Mutating a nanobody against a bacterial DUF4286 domain-containing protein

Target sequence: MILFNTTFNLDTAVEAAWLQWARDVYFTLALDSGYVHKHHLMKLRYEDENNGSTYSLQLFFEKDTHLEKFLVEYEFKAMEELSMRFGANAVYFQTMLDVVI

Starting nanobody: QVQLQESGGGLVQAGGSLRLSCTTSGFSKAIRIGSWFRQAPGEEREFVGAINLISGSTDYADSVKGRFTISRDNAKNTFYLQMNSLKTEDTAVYYCAAMLYIDPNTREEKEYAYWGQGTQVTVSS

Predicted complex (target, then binder):
Amino acid sequence: MILFNTTFNLDTAVEAAWLQWARDVYFTLALDSGYVHKHHLMKLRYEDENNGSTYSLQLFFEKDTHLEKFLVEYEFKAMEELSMRFGANAVYFQTMLDVVI
Amino acid sequence: QVQLQESGGGLVQAGGSLRLSCTTSGFSKAIRIGSWFRQAPGEEREFVGAINLISGSTDYADSVKGRFTISRDNAKNTFYLQMNSLKTEDTAVYYCAAMLYIDPNTREEKEYAYWGQGTQVTVSS
């Protein structure tokens, strides 16, 4: 089981629009792909408002090949759209983690 | 499932230019960060520059900033290192490397799982 985690930091002015994009576009495509085992969207609980809003977007994959196909067929294009729509107002970094327990 | 191959290395006079290509195969569109590293004889491998293949944003080592440019052609599954105003100290084996995710530690060679075999660049005075 692999966790593909994307940590977003959002300008607060775009937070509502980004949440709508995440629900209606990103997670809709991710779930329709059939490659994603489960998902979570979590918000950082304690954060200085001057640092914007931080979210953890979590996708779990049973197999490396499911993750690789998702990156190729869905994620690349979705993140291009994100970059065009939000630009520097929605910056992010990603990690790939093996589930141990 | 991602493979990288450098090309375009060779001998060039100081002040000259050279363009390196990193051609990717397999799950090429899974790549998110493409980077260039170099290693001179007897030295550790050092960061040259990186490109975010989603946004096109670039980062460069101070020693090459303003002289080297990284670009991409996602349709060809290739990213490039354009080297201008070459100096003898740019002589090294140049490697391309890749990550399948956007990591802030793009300068750290240990963060890269996929590497090319290297191409020699020799700058003569």

The target site had a helical side (E68, L71, V72, E75, F76, M79) and a strand side (F4 and Y92 to M96). The nanobody's CDR1 and CDR2 met the helical side, while CDR3 lay mainly along the strand. Numbering runs sequentially along each chain, and all mutations were in the nanobody. Both the structures and the changes in binding were computed by a model, not measured.

1. R32F, Y101L and I102L were tried together. In CDR1, R32 had a salt bridge to target E75, a hydrogen bond to the L71 backbone and packing against L71 and F76. In CDR3, Y101 lay on target Q94 and M96, and I102 on Y92 and Q94. The mutant scored far below the start, with no reliable pose. Losing the salt bridge may have mattered, but the three effects could not be separated.

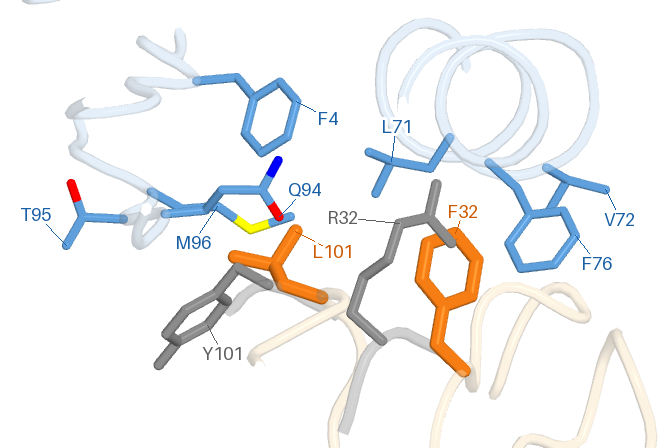
R32F and Y101L, with old side chains gray, new ones orange and target residues, including L71, F76, Q94 and M96, blue. Only one of the repeated predictions is pictured each time, with dashes for its possible hydrogen bonds; a bond that most other predictions lack is treated as absent in the text.

2. F27E, L53H and D103L changed one residue in each CDR. F27 had rested on target E68 and V72, while L53 only grazed F76 and D103 grazed Q94. This scored below the incumbent, still the starting design, and could not be placed confidently. A glutamate beside target E68 may have traded packing for charge repulsion.

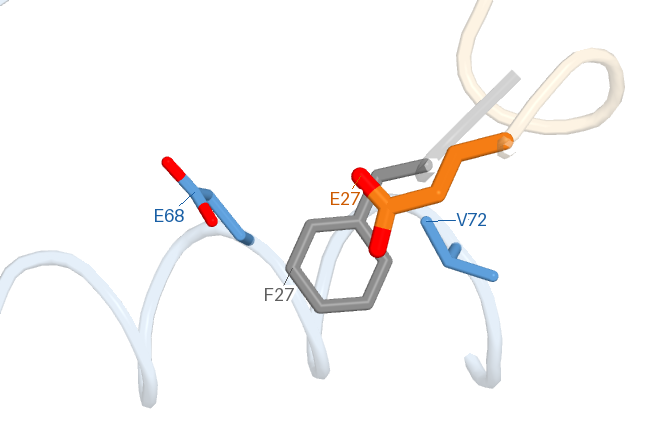
F27E beside target E68 and V72.

3. M99I altered a CDR3 residue with no persistent target contact. It scored above the incumbent and replaced it. I99 made no steady contact either, so the contacts did not explain the gain; a stiffer, branched side chain perhaps helped shape the loop.

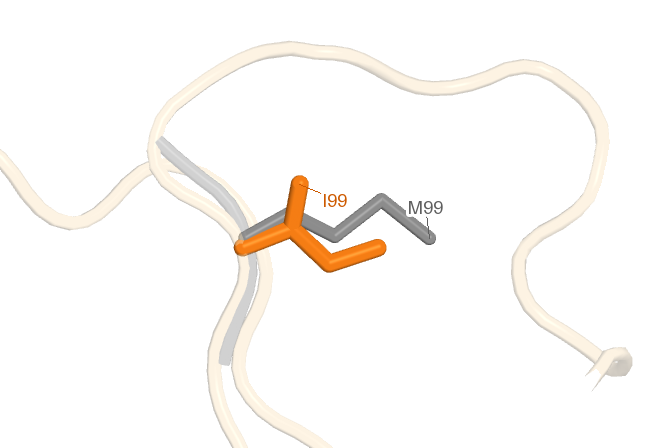
M99I, with no target residue near enough to draw.

4. K29F put an aromatic ring in CDR1, where lysine had leaned on target V72. The score fell far below the incumbent's, and no dependable pose emerged. Although valine is a plausible partner for phenylalanine, the rigid ring may not have fitted here.

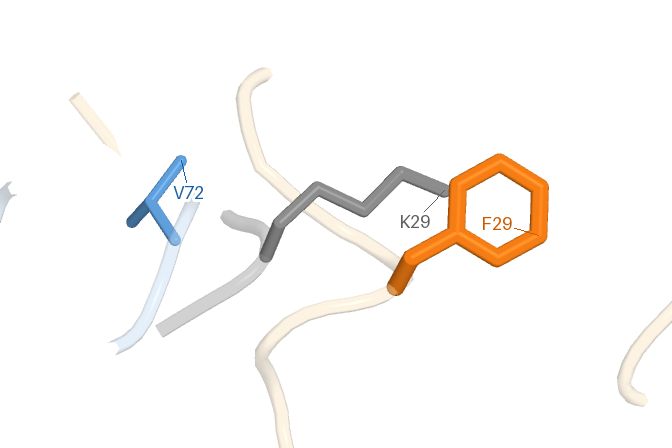
K29F next to target V72.

5. D103Q lengthened and neutralized a CDR3 side chain that only brushed target Q94. The mutant scored far below the incumbent, its placement uncertain. With so little contact to lose, the cause may have been extra bulk or an altered loop shape.

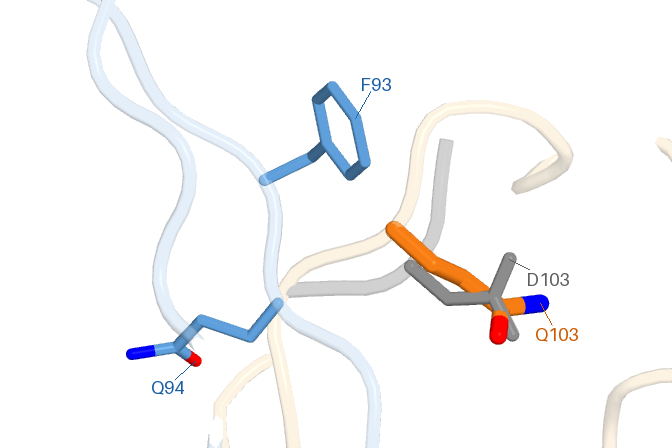
D103Q near target F93 and Q94.

6. P104A removed the CDR3 proline that sat against target F93. It came in far below the incumbent, without a trustworthy pose. Proline both restricts the backbone and stacks well on aromatic rings, and alanine probably gave up both benefits.

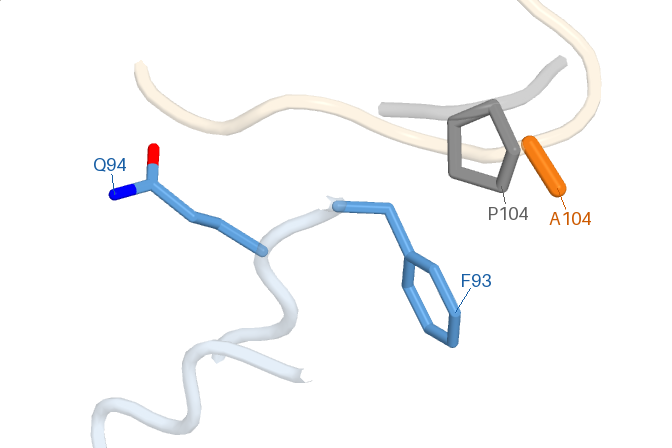
P104A with target F93 and Q94.

7. R32P replaced the arginine that reached target L71, E75 and F76. This scored far below the incumbent and left the binding mode unresolved. Proline could supply neither the salt bridge nor the side-chain hydrogen bond, and may also have distorted CDR1.

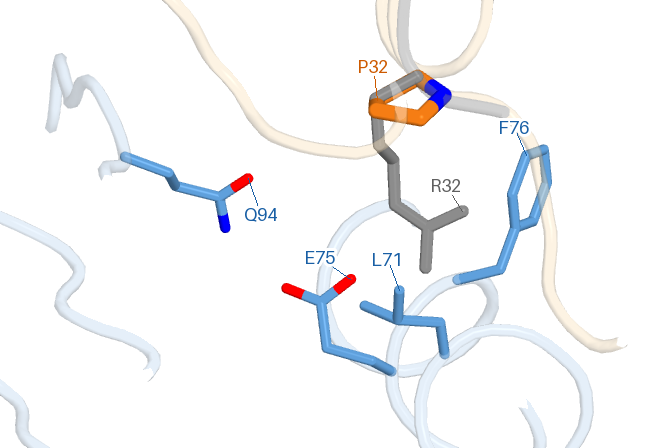
R32P laid onto the earlier pose, with target L71, E75, F76 and Q94.

8. S28T, I54G and D103S came as a set. S28 in CDR1 had no regular partner, I54 in CDR2 covered target F76, M79 and E80, and D103 skimmed Q94. The set scored far below the incumbent, with no convincing pose. Suspicion fell on I54G, which removed the most packing.

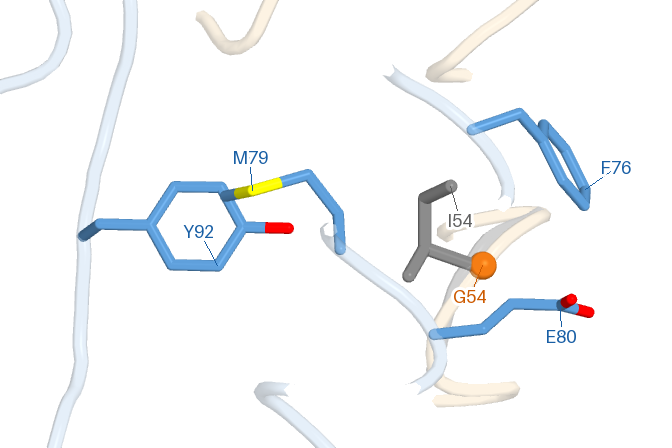
I54G laid onto the earlier pose, near target F76, M79, E80 and Y92.

9. I54G was then made alone, removing the side chain that met target F76, M79 and E80. It too scored far below the incumbent and had no reliable placement. In this background, the nanobody apparently depended on that largely hydrophobic contact with the helix.

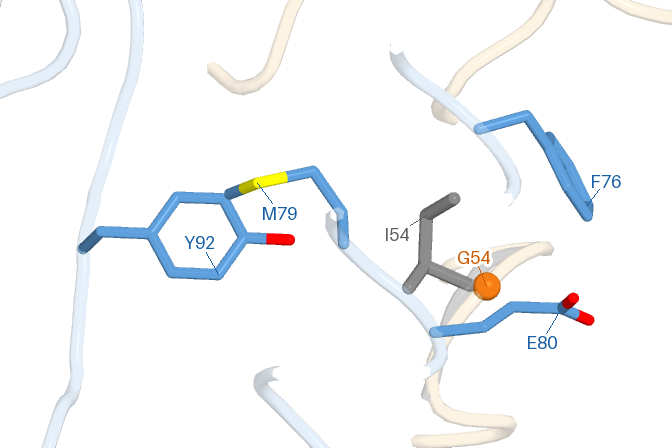
The single I54G mutation on the earlier pose, with target F76, M79, E80 and Y92.

10. I54F, Y101M and P104L exchanged three packing residues for other hydrophobic ones. I54 had touched target F76, M79 and E80; Y101 had spanned Q94, T95 and M96; and P104 had met F93. The result was far below the incumbent, with no clear pose, suggesting that hydrophobicity could not substitute for shape.

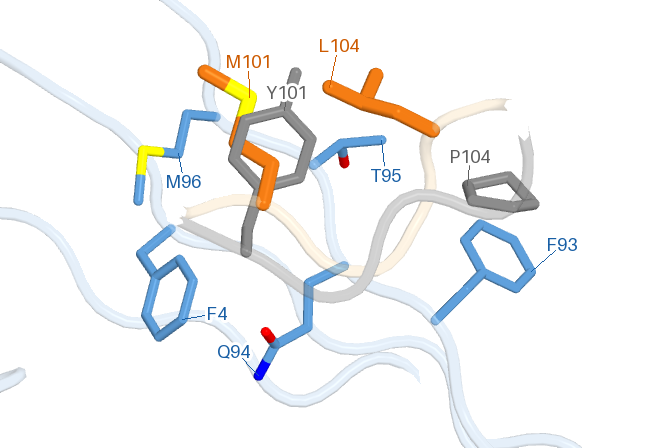
Y101M and P104L laid onto the earlier pose, with target F4 and F93 to M96.

11. K29V, S55N and Y101H were combined. K29 had contacted target V72, S55 in CDR2 had scarcely reached S83, and Y101 had covered Q94 to M96. The mutant scored far below the incumbent and could not be positioned with confidence. The smaller, more polar histidine may have covered the strand poorly, though the other mutations could have contributed.

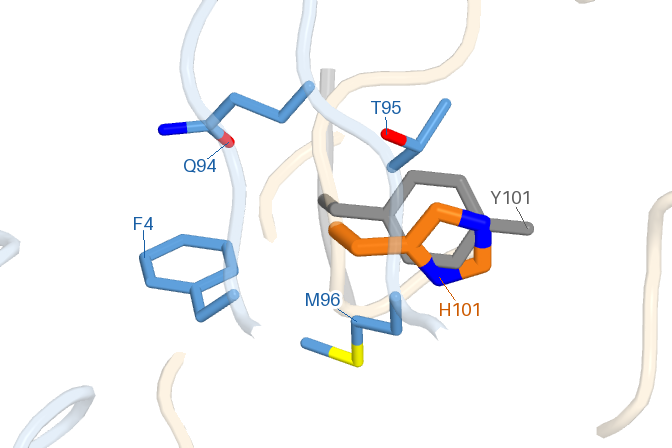
Y101H laid onto the earlier pose, with target F4, Q94, T95 and M96.

12. S55L, Y101H and P104M changed residues lying lightly by target S83, across Q94 to M96, and against F93, respectively. Again the score was far below the incumbent's and the pose doubtful. Losing the proline, already costly in P104A, might have been enough.

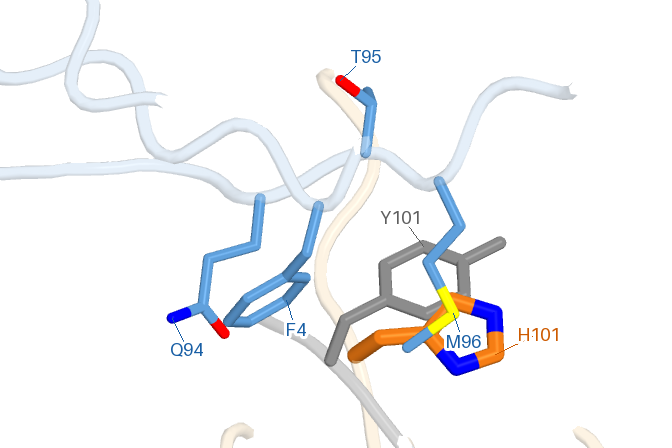
Y101H among target F4, Q94, T95 and M96.

13. A30D, I102N and D103N came next. A30 in CDR1 had touched target L71, and D103 had grazed Q94. I102 had rested on target Y92 and Q94, its backbone hydrogen-bonded to Q94. The mutant scored below the incumbent, and the pose shifted. D30 met target V72 and F76, while N102 kept the old contacts and added a hydrogen bond to the Y92 backbone. Nanobody Y101 gained target F4 and L71, and P104 gained T95. However, CDR1 lost contacts from F27 to target E68, K29 to V72, and R32 to the L71 backbone, which may have outweighed the gains.

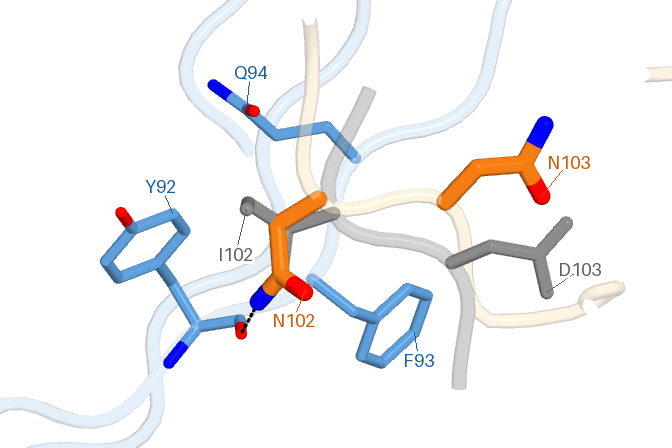
I102N and D103N along target Y92, F93 and Q94.

14. D103S alone put a small, neutral residue at the glancing contact with target Q94. It scored above the incumbent and was carried forward with M99I. S103 still only brushed Q94, so no new contact explained this. Given the D103Q result, small size plausibly mattered more than simply removing the charge.

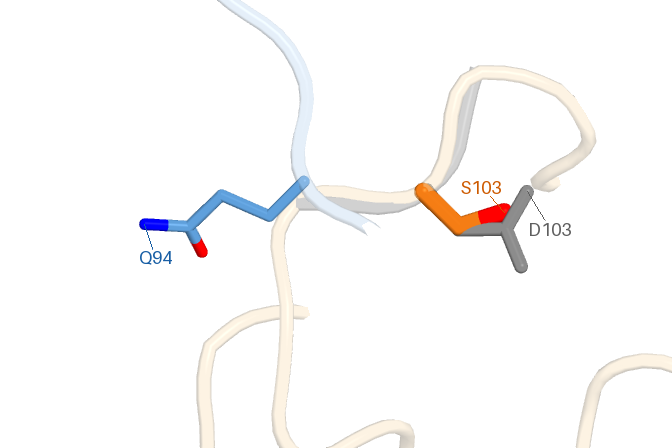
D103S beside target Q94.

15. R32Y placed tyrosine where arginine had engaged target L71, E75 and F76. The mutant landed far below the incumbent, with no credible pose. Every replacement tried here had removed the positive charge and fared badly, pointing to the salt bridge with E75 as a likely anchor.

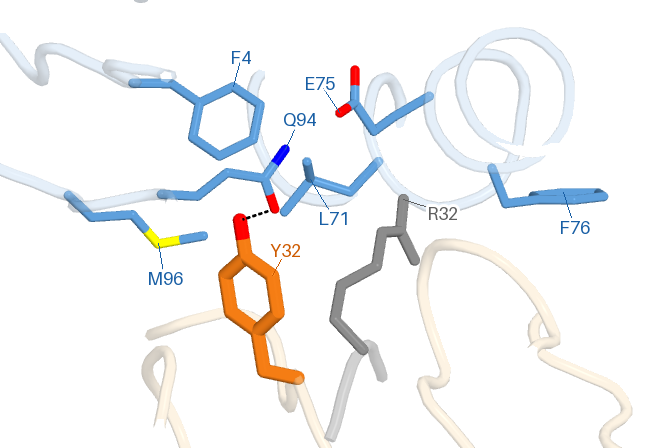
R32Y with target residues including L71, E75 and F76.

16. I54E, L100F and S103G were made together. I54 had lain on target F76, M79 and E80; in CDR3, L100 had lightly touched L71 and M96, and S103 had brushed Q94. This scored below the incumbent. E54 kept only target E80, F100 reached V72, and G103 skimmed F93 and Q94. Nanobody A30 gained target F76, while R32 left F76 and hydrogen-bonded to Y92. Placing one glutamate against another was a plausible cost.

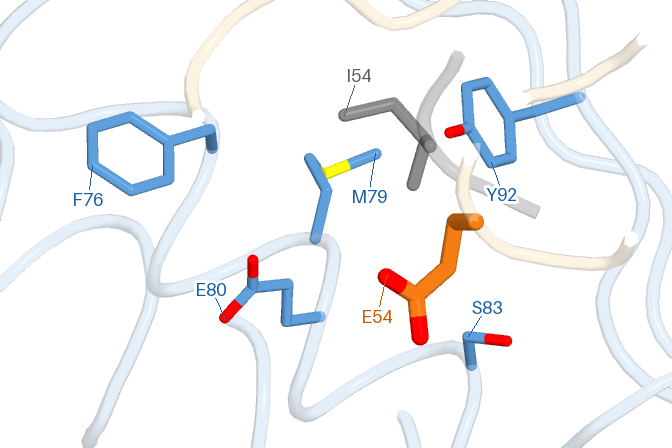
I54E near target F76, M79, E80, S83 and Y92.

17. K29D, I54G and E108N spanned the three CDRs. K29 had rested on target V72 and I54 on F76, M79 and E80, while E108 had no stable contact. The mutant scored above the incumbent, and all three mutations were kept. D29 and A30 now lay against target F76, and R32 exchanged its F76 packing for a hydrogen bond to Y92. Neither G54 nor N108 held a steady contact. The rearranged CDR1 contacts may have made I54 dispensable, but no single mutation could be credited.

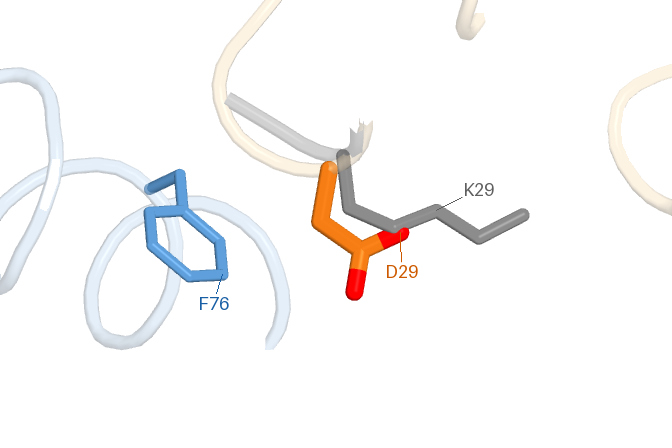
K29D beside target F76, with the old binder laid onto the new pose.

18. A30G removed the methyl group now sitting against target V72 and F76. The score dropped far below the incumbent's. G30 retained only a faint touch on F76, so lost hydrophobic packing, perhaps with a looser CDR1, was the likely cause.

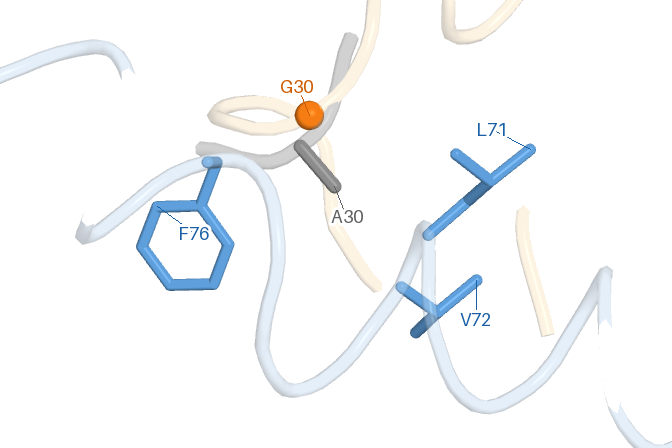
A30G with target L71, V72 and F76.

19. D29N, A30G and I102P altered both sides of the interface. D29 had met target F76, A30 had met V72 and F76, and I102 had lain on Y92 while bonding to Q94 through its backbone. The mutant scored far below the incumbent, with no reliable pose. A30G had been costly alone, and proline, lacking a backbone NH, may also have disrupted the pairing with Q94.

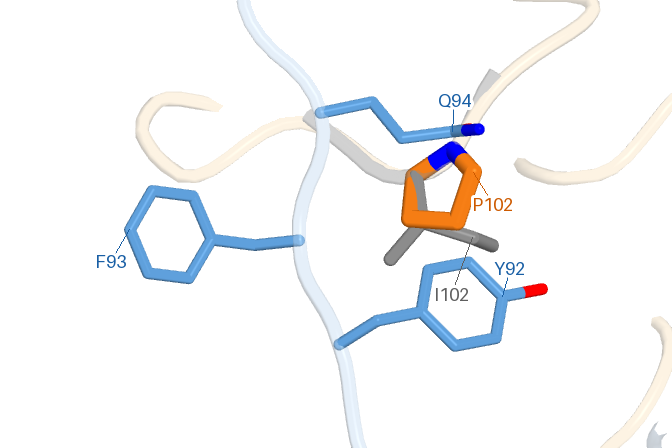
I102P laid onto the earlier pose, with target Y92, F93 and Q94.

The best design was mutant 17, carrying K29D, I54G, M99I, D103S and E108N. It scored far above the start in predicted binding, with a confidently modelled interface.

Final sequence: QVQLQESGGGLVQAGGSLRLSCTTSGFSDAIRIGSWFRQAPGEEREFVGAINLGSGSTDYADSVKGRFTISRDNAKNTFYLQMNSLKTEDTAVYYCAAILYISPNTRNEKEYAYWGQGTQVTVSS

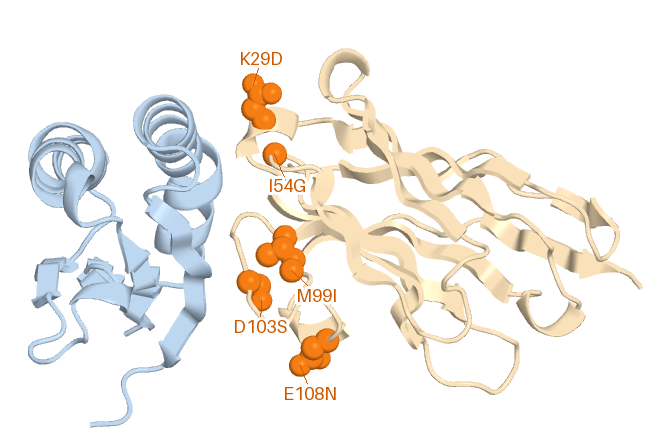
The final complex, with the target pale blue, the nanobody pale orange and side chains differing from the start as orange spheres.

On the helical side, the predictions favor arginine at binder position 32, paired with target E75, lying on M79 and hydrogen-bonded to Y92. They also favor close packing over target V72 and F76, supplied by F27, D29 and the methyl of A30. Binder L100 against target L71 and a hydrogen bond from Y114 to E68 complete that side, though neither was tested alone.

Along the strand, they favor aromatic Y101 over target F4, Q94 and M96, hydrophobic I102 on Y92 with its backbone free to pair with Q94, and proline at 104 against F93 and T95. The evidence for 101 and 102 comes only from combined mutations. Isoleucine at 99 and serine at 103 are preferred despite little direct contact.

The predictions argue against replacing binder R32 or P104, and against glycine at 30, phenylalanine at 29 or glutamine at 103. Position 54 depends on context: isoleucine was preferred in the earlier backgrounds, and glycine came out ahead only alongside K29D and E108N.